Shaping a minibinder against a plant ClpS domain

The starting design is a helical minibinder of 91 residues that lays its first, third and fourth helices against a largely helical face of the target. The target is a ClpS core domain-containing adaptor protein from flowering plants (Mesangiospermae), possibly just one domain of it.

Target sequence: MHSSPPRNLQYQDRRKSQKRKSKKMAPPYRVILHNDNFNKREYVVQVLMKVIPGMTVDNAVNIMQEAHINGLAVVIVCAQADAEQHCMQLRGNGLLSSVEPDGGGC

Starting binder: SKEELEREQEALIKDFRDFLRELQRKNGKPTGSKAEVEDFLRRLAAKYPPDSAAGEFIRLLQEEAATRPPGDFEPFFRLMHFMDEEYDEAQ

Backbone model:
């Protein structure tokens, strides 16, 4: 009985998390910006603000700084199709970007 | 062209750095008011072609500056600080 107390009721825990800030349905994907030594930092901020909906100066600066310091940064979390589109737009402007599922499997 | 884009980027970075230096001299610190940032961005908008990458970036910055409250301008100075560091590193 108590041999499996995964209090995380995986059903409800997962469903609740998905409905919260997610795009209401699809599993979330994260758009990653990778550091590069080619682009000016102002250009990285410029592209982020141009391409990513709702991107503010502070978010763009934070993302650029995190990529610079840590080698990579999460730009936005959204549905896979949107994430892939954003990634293509970032790459089309010369930035290094990738997409991956937002959420670790166990 | 790529050469023109790079030259424009370098000029823009220098302009931000020069503004930061101006604030340091005038205010004793590398920060300023909303009015000072908006005035600077207006001067920049007059310098760069509106259809250039820099012109578009300046317009995006102007739009955000107009909506931000006066006490919430730290992000603009963080941006300028990074450009200042990048300029020094490139020298």
């Amino acid at each position: 009985m108590h041999s499996s107390p995964p209090r995380n009721l995986q059903y409800q825990d997962r469903r609740k998390s998905q409905k919260r800030k997610s795009k209401k349905m699809a599993p979330p994907y994260r758009v990653i910006l990778h550091n590069d030594n080619f682009n000016k930092r102002e250009y990285v901020v410029q592209v982020l603000m141009k391409v990513i909906p709702g991107m503010t100066v502070d978010n763009a600066v934070n993302i650029m700084q995190e990529a610079h310091i840590n080698g990579l940064a999460v730009v936005i979390v959204c549905a896979q199709a949107d994430a892939e589109q954003h990634c293509m737009q970032l790459r089309g402007n010369g930035l290094l970007s990738s997409v991956e599922p937002d959420g670790g499997g166990c | 062209s790529k050469e023109e884009l790079e030259r424009e980027q370098e000029a823009l970075i220098k302009d931000f750095r020069d503004f930061l230096r101006e604030l340091q001299r005038k205010n004793g610190k590398p920060t300023g008011s909303k009015a000072e940032v908006e005035d600077f961005l207006r001067r920049l908008a007059a310098k760069y072609p509106p259809d250039s990458a820099a012109g578009e970036f300046i317009r995006l910055l102007q739009e955000e500056a107009a909506t931000r409250p006066p006490g919430d301008f730290e992000p603009f100075f963080r941006l300028m600080h990074f450009m200042d560091e990048e300029y020094d590193e490139a020298q």

All structures and outcomes here are computed, and none has been measured. Each mutant is built on the incumbent, the best design so far, and compared with it.

Could L61->Y give the binder a tighter hold on the target? L61, in the third helix, rests against the target's M49. No, the predicted hold is far looser. The mutant has no reliable pose, so its contacts are unknown, but a rigid, polar-tipped ring may not fit where leucine does.

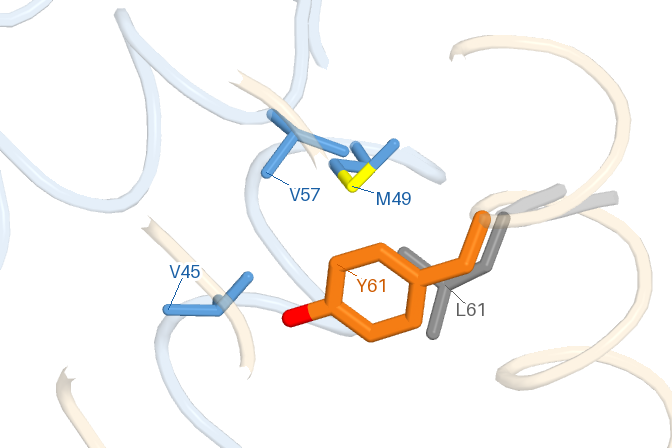
L61->Y laid onto the earlier pose near target V45, M49 and V57, with the old side chain gray, the new one orange and target residues blue. Only one of the repeated predictions is pictured each time, with dashes for its possible hydrogen bonds; only those that persist from model to model count as bonds in the text.

What does E64->Q do to affinity? E64, also in the third helix, touches the target's T56 and V57 and hydrogen-bonds to the V57 backbone. Predicted affinity hardly moves. Glutamine keeps that bond and adds one to the target's M55 backbone, suggesting that a neutral polar group serves as well as a charge.

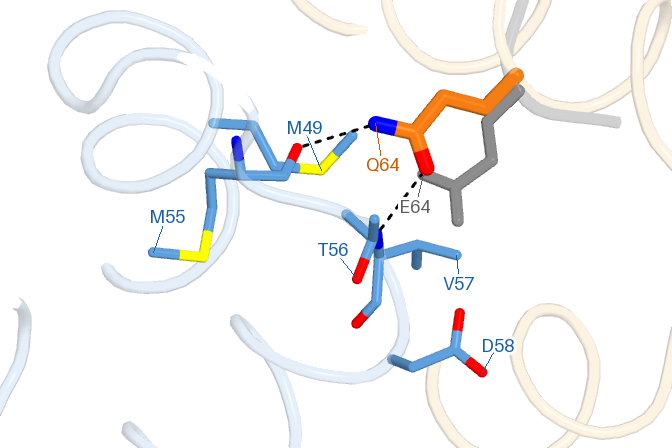
E64->Q beside target M49, M55, T56, V57 and D58.

Does the L79->M mutant hold on as well as before? L79, in the fourth helix, sits against the target's V45 and V61. Yes, about as well, by prediction. Methionine touches target V57 and V61, while binder M83 picks up V45. This greasy patch seems to accept either hydrophobic chain.

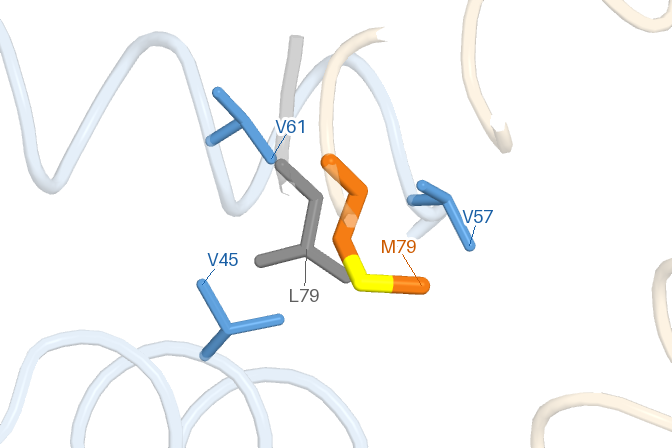
L79->M among target V45, V57 and V61.

Does the I13->Y + F76->W mutant hold on more tightly? I13, in the first helix, lies against the target's K40 and E42, and F76, in the fourth, meets its V57. Seemingly not; the modelled grip loosens greatly. No dependable pose emerges. Both replacements add bulk, so crowding is plausible, but neither can be singled out.

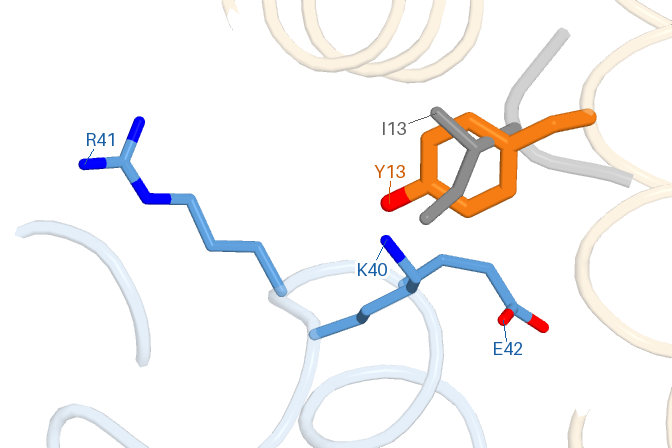
I13->Y near target K40, R41 and E42.

Could I13->K + M83->R tighten the hold? Both I13 and the fourth helix's M83 touch the target's E42, and I13 also reaches its K40. No, a much looser hold is predicted. K13 keeps those partners, but R83 finds no lasting contact, and binder E86 loses its bond to the target's R41 backbone. Despite E42's negative charge, this region may prefer hydrophobic neighbors, though the two effects cannot be separated.

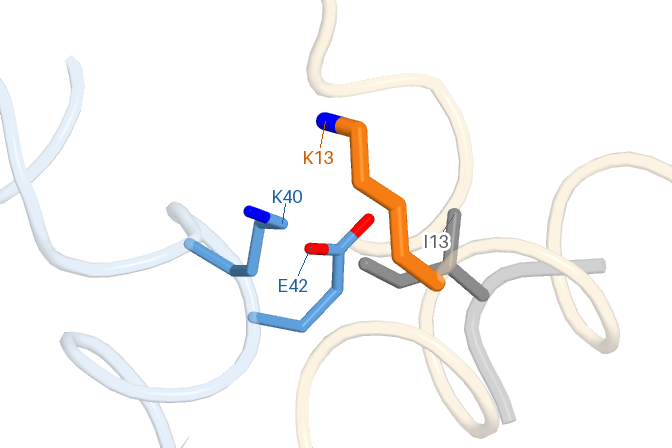
I13->K beside target K40 and E42.

What does P75->G do to affinity? P75, in the fourth helix, leans on the target's D58. It raises predicted affinity, and this mutant becomes the incumbent. The G75 backbone now hydrogen-bonds to D58. Glycine has the backbone NH that proline lacks, and losing the ring may also let the helix settle more comfortably.

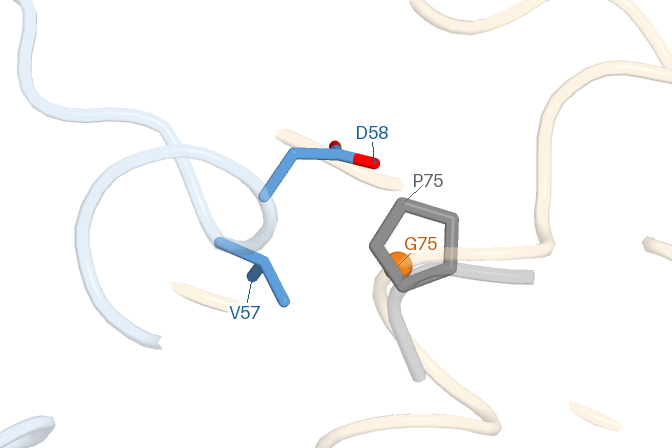
P75->G near target V57 and D58.

Does the A53->P mutant hold on as well as the new incumbent? A53, in the third helix, only grazes the target's Q46. Yes, the computed hold is similar. Proline grazes Q46 too, so this position probably contributes little either way.

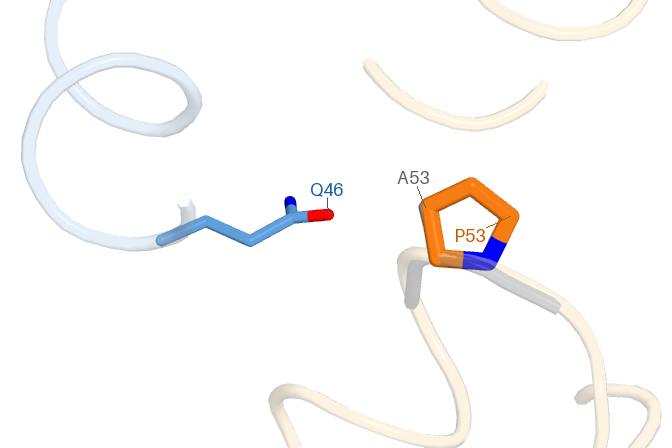
A53->P beside target Q46.

Does the R68->T mutant hold on more tightly? R68, in a binder loop, forms a salt bridge with the target's D58. Seemingly not; its predicted grip stays similar. Threonine makes no steady contact and the bond from G75 disappears, but binder R78 now pairs with D58, which may compensate.

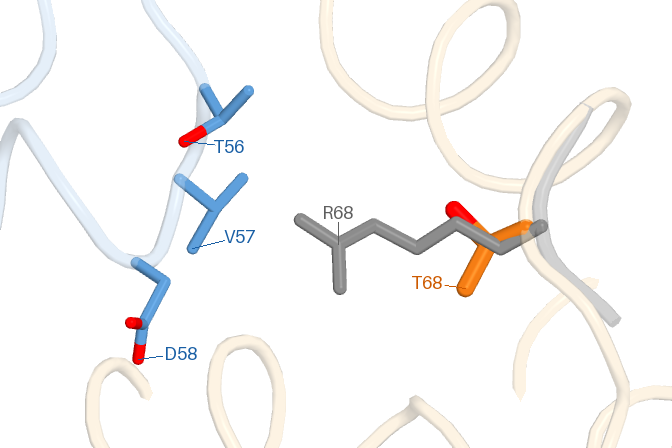
R68->T near target T56, V57 and D58.

Could E64->Y give a tighter hold? In the incumbent, E64 touches the target's T56 and V57 and bonds to the V57 backbone, while lying close to the like-charged D58. No, the modelled hold is looser. Tyrosine still touches T56 and V57 but trades the backbone bond for one to D58, and binder F76 leaves V57. Since glutamine kept the backbone bond and was tolerated, that bond and a slim side chain probably matter more than relieving repulsion.

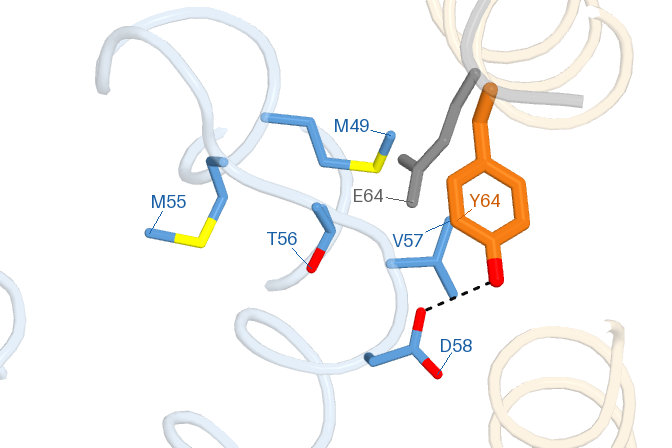
E64->Y beside target M49, M55, T56, V57 and D58.

What does E10->D do to affinity? E10, in the first helix, brushes the target's K40. It leaves predicted affinity about the same. Aspartate forms a salt bridge with K40, while binder L12 slips off the target's E42. An exposed ion pair may gain little against competition from water.

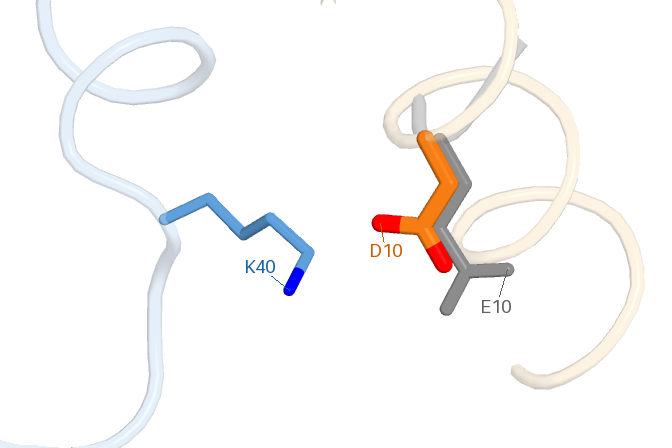
E10->D beside target K40.

Does the R68->Y mutant hold on as well as before? R68 is the loop arginine paired with the target's D58. No, it is expected to hold far less well. Tyrosine only skims target V57, and binder F76 loses contact with that valine. As with threonine, R78 takes over D58 and the G75 bond goes, so the likelier cause is the ring disturbing the packing around V57.

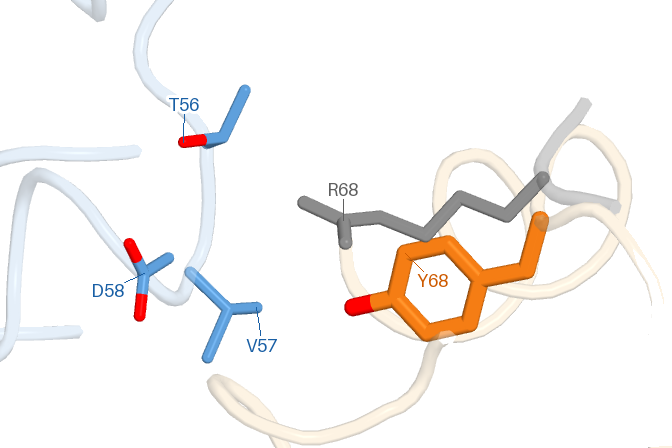
R68->Y near target T56, V57 and D58.

Does the Q9->Y mutant hold on more tightly? Q9, in the first helix, lies against the target's K40 and Y43. Seemingly not; its computed grip loosens sharply. Tyrosine touches target E42 and Y43 and hydrogen-bonds to Q46, but binder L12 and I13 lose contacts. Binder D72 and E86 also end up near the target's like-charged D58 and E42, respectively. The ring may push the binder out of its preferred seat.

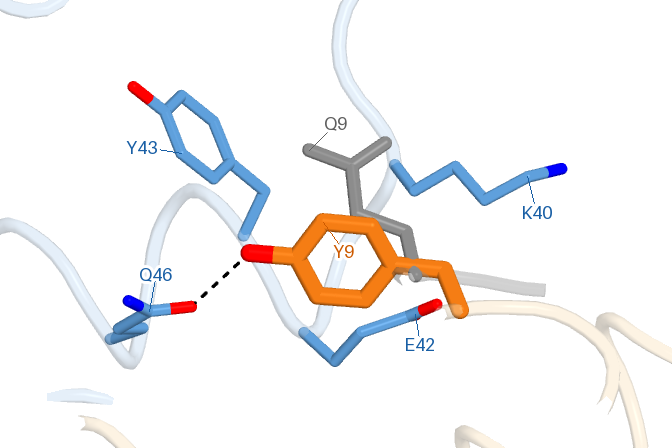
Q9->Y among target K40, E42, Y43 and Q46.

Could R78->V + E89->H tighten the hold? In the fourth helix, R78 lies on the target's V61 and hydrogen-bonds to its N62 and Q65, while E89 forms a salt bridge with its R41. No, a looser hold is predicted. Valine scarcely reaches V61, and histidine has no steady partner. The lost polar contacts are a likely cause, though this pair cannot show which counts more.

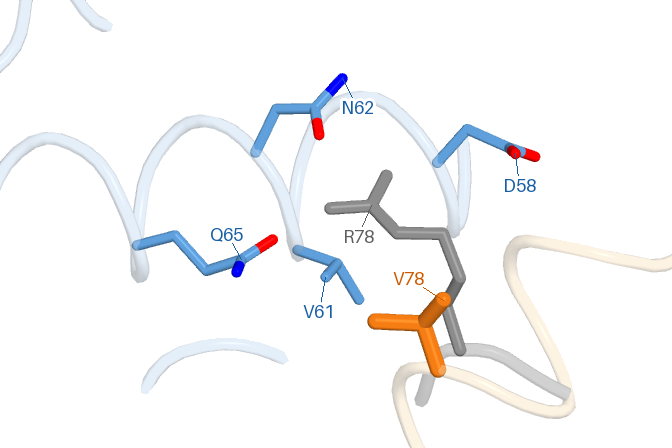
R78->V near target D58, V61, N62 and Q65.

What does E56->I + E86->K do to affinity? E56, in the third helix, lightly touches the target's K50. E86, in the fourth, rests on target K40 and R41 and bonds to the backbone of R41 and E42. The pair greatly reduces predicted affinity. I56 settles against K50, but K86 barely reaches R41, and binder E89 loses its salt bridge. Lysine cannot accept those backbone bonds and brings positive charge to a positive patch, making it the likelier cause, though it is not tested alone.

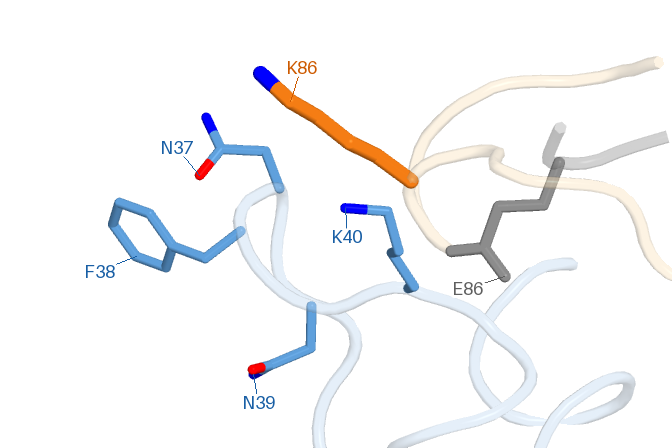
E86->K near target N37, F38, N39 and K40, with the old binder laid onto the new pose.

Does the E89->Q mutant hold on as well as before? E89 pairs with the target's R41. Yes, about as well in the model. Glutamine makes only glancing contact with R41, so the bridge seems dispensable, perhaps because binder E85 also serves that arginine. This hints that R78->V drove the earlier loss, although histidine and glutamine need not behave alike.

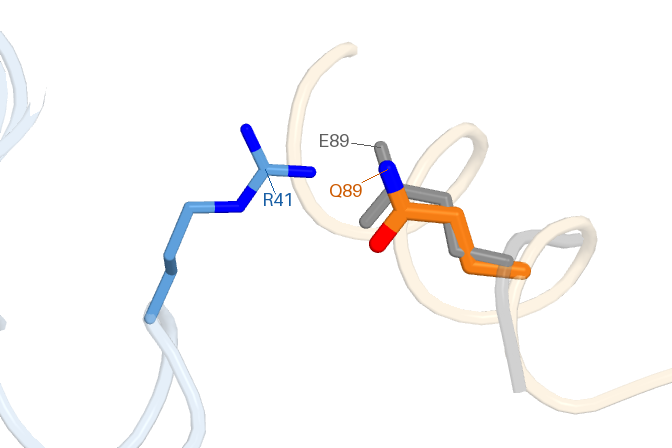
E89->Q beside target R41.

Does the D88->E + A90->M mutant hold on more tightly? Both positions lie at the end of the fourth helix, with no steady target contact. Seemingly yes; its predicted grip improves, and it becomes the incumbent. E88 still has no partner, M90 brushes the target's K40, and binder E10 now rests against that lysine. These small changes do not clearly explain the gain, and neither replacement can be credited alone.

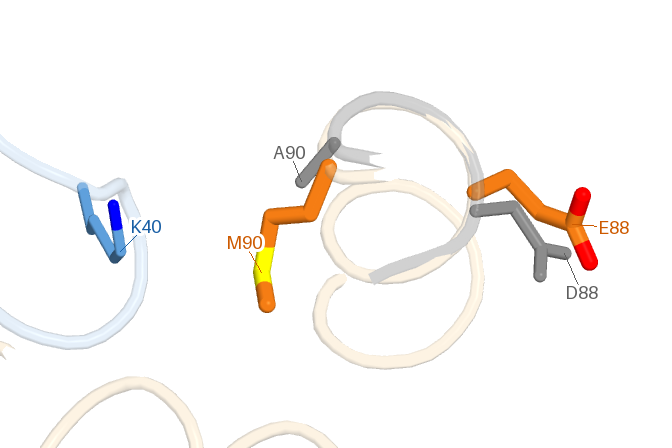
D88->E + A90->M near target K40.

The best design overall carries P75->G + D88->E + A90->M. It is predicted to bind far better than the start, with a confidently modelled interface.

Final binder: SKEELEREQEALIKDFRDFLRELQRKNGKPTGSKAEVEDFLRRLAAKYPPDSAAGEFIRLLQEEAATRPPGDFEGFFRLMHFMDEEYEEMQ

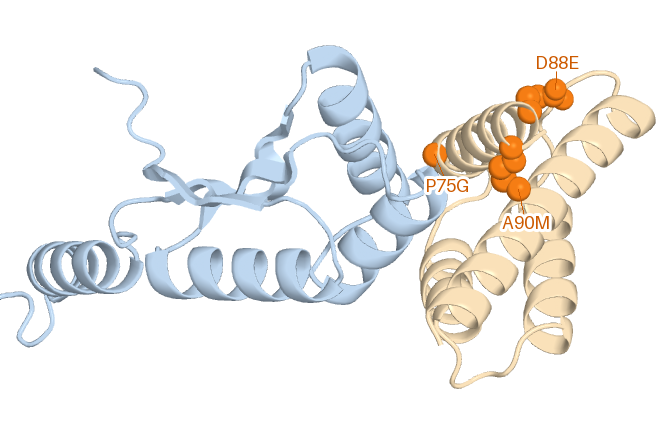
The whole final complex, with the target pale blue, the binder pale orange and side chains that differ from the start as orange spheres.

The predictions favor a binder that covers the target's V45, M49, V57, V61 and M64 with snug hydrophobic side chains, here F57, L60, L61, F76, L79 and F82, with methionine also acceptable at 79. Around that core, they favor glutamate or glutamine at binder position 64 to bond to the target's V57 backbone, and glycine over proline at 75, beside its D58. Less certainly, since the evidence comes from paired replacements, they favor keeping binder I13 and M83 against target E42, R78 reaching toward N62, E86 at the backbone of R41 and E42, and the new E88 and M90.

The salt bridges from binder positions 68 and 89 each appear expendable, and adding one at 10 brings no predicted gain. The things to avoid are tyrosine at binder positions 9, 61, 64 and 68 and, more tentatively, added bulk at 13 and 76 or positive charge at 13, 83 and 86, near the target's K40 and R41.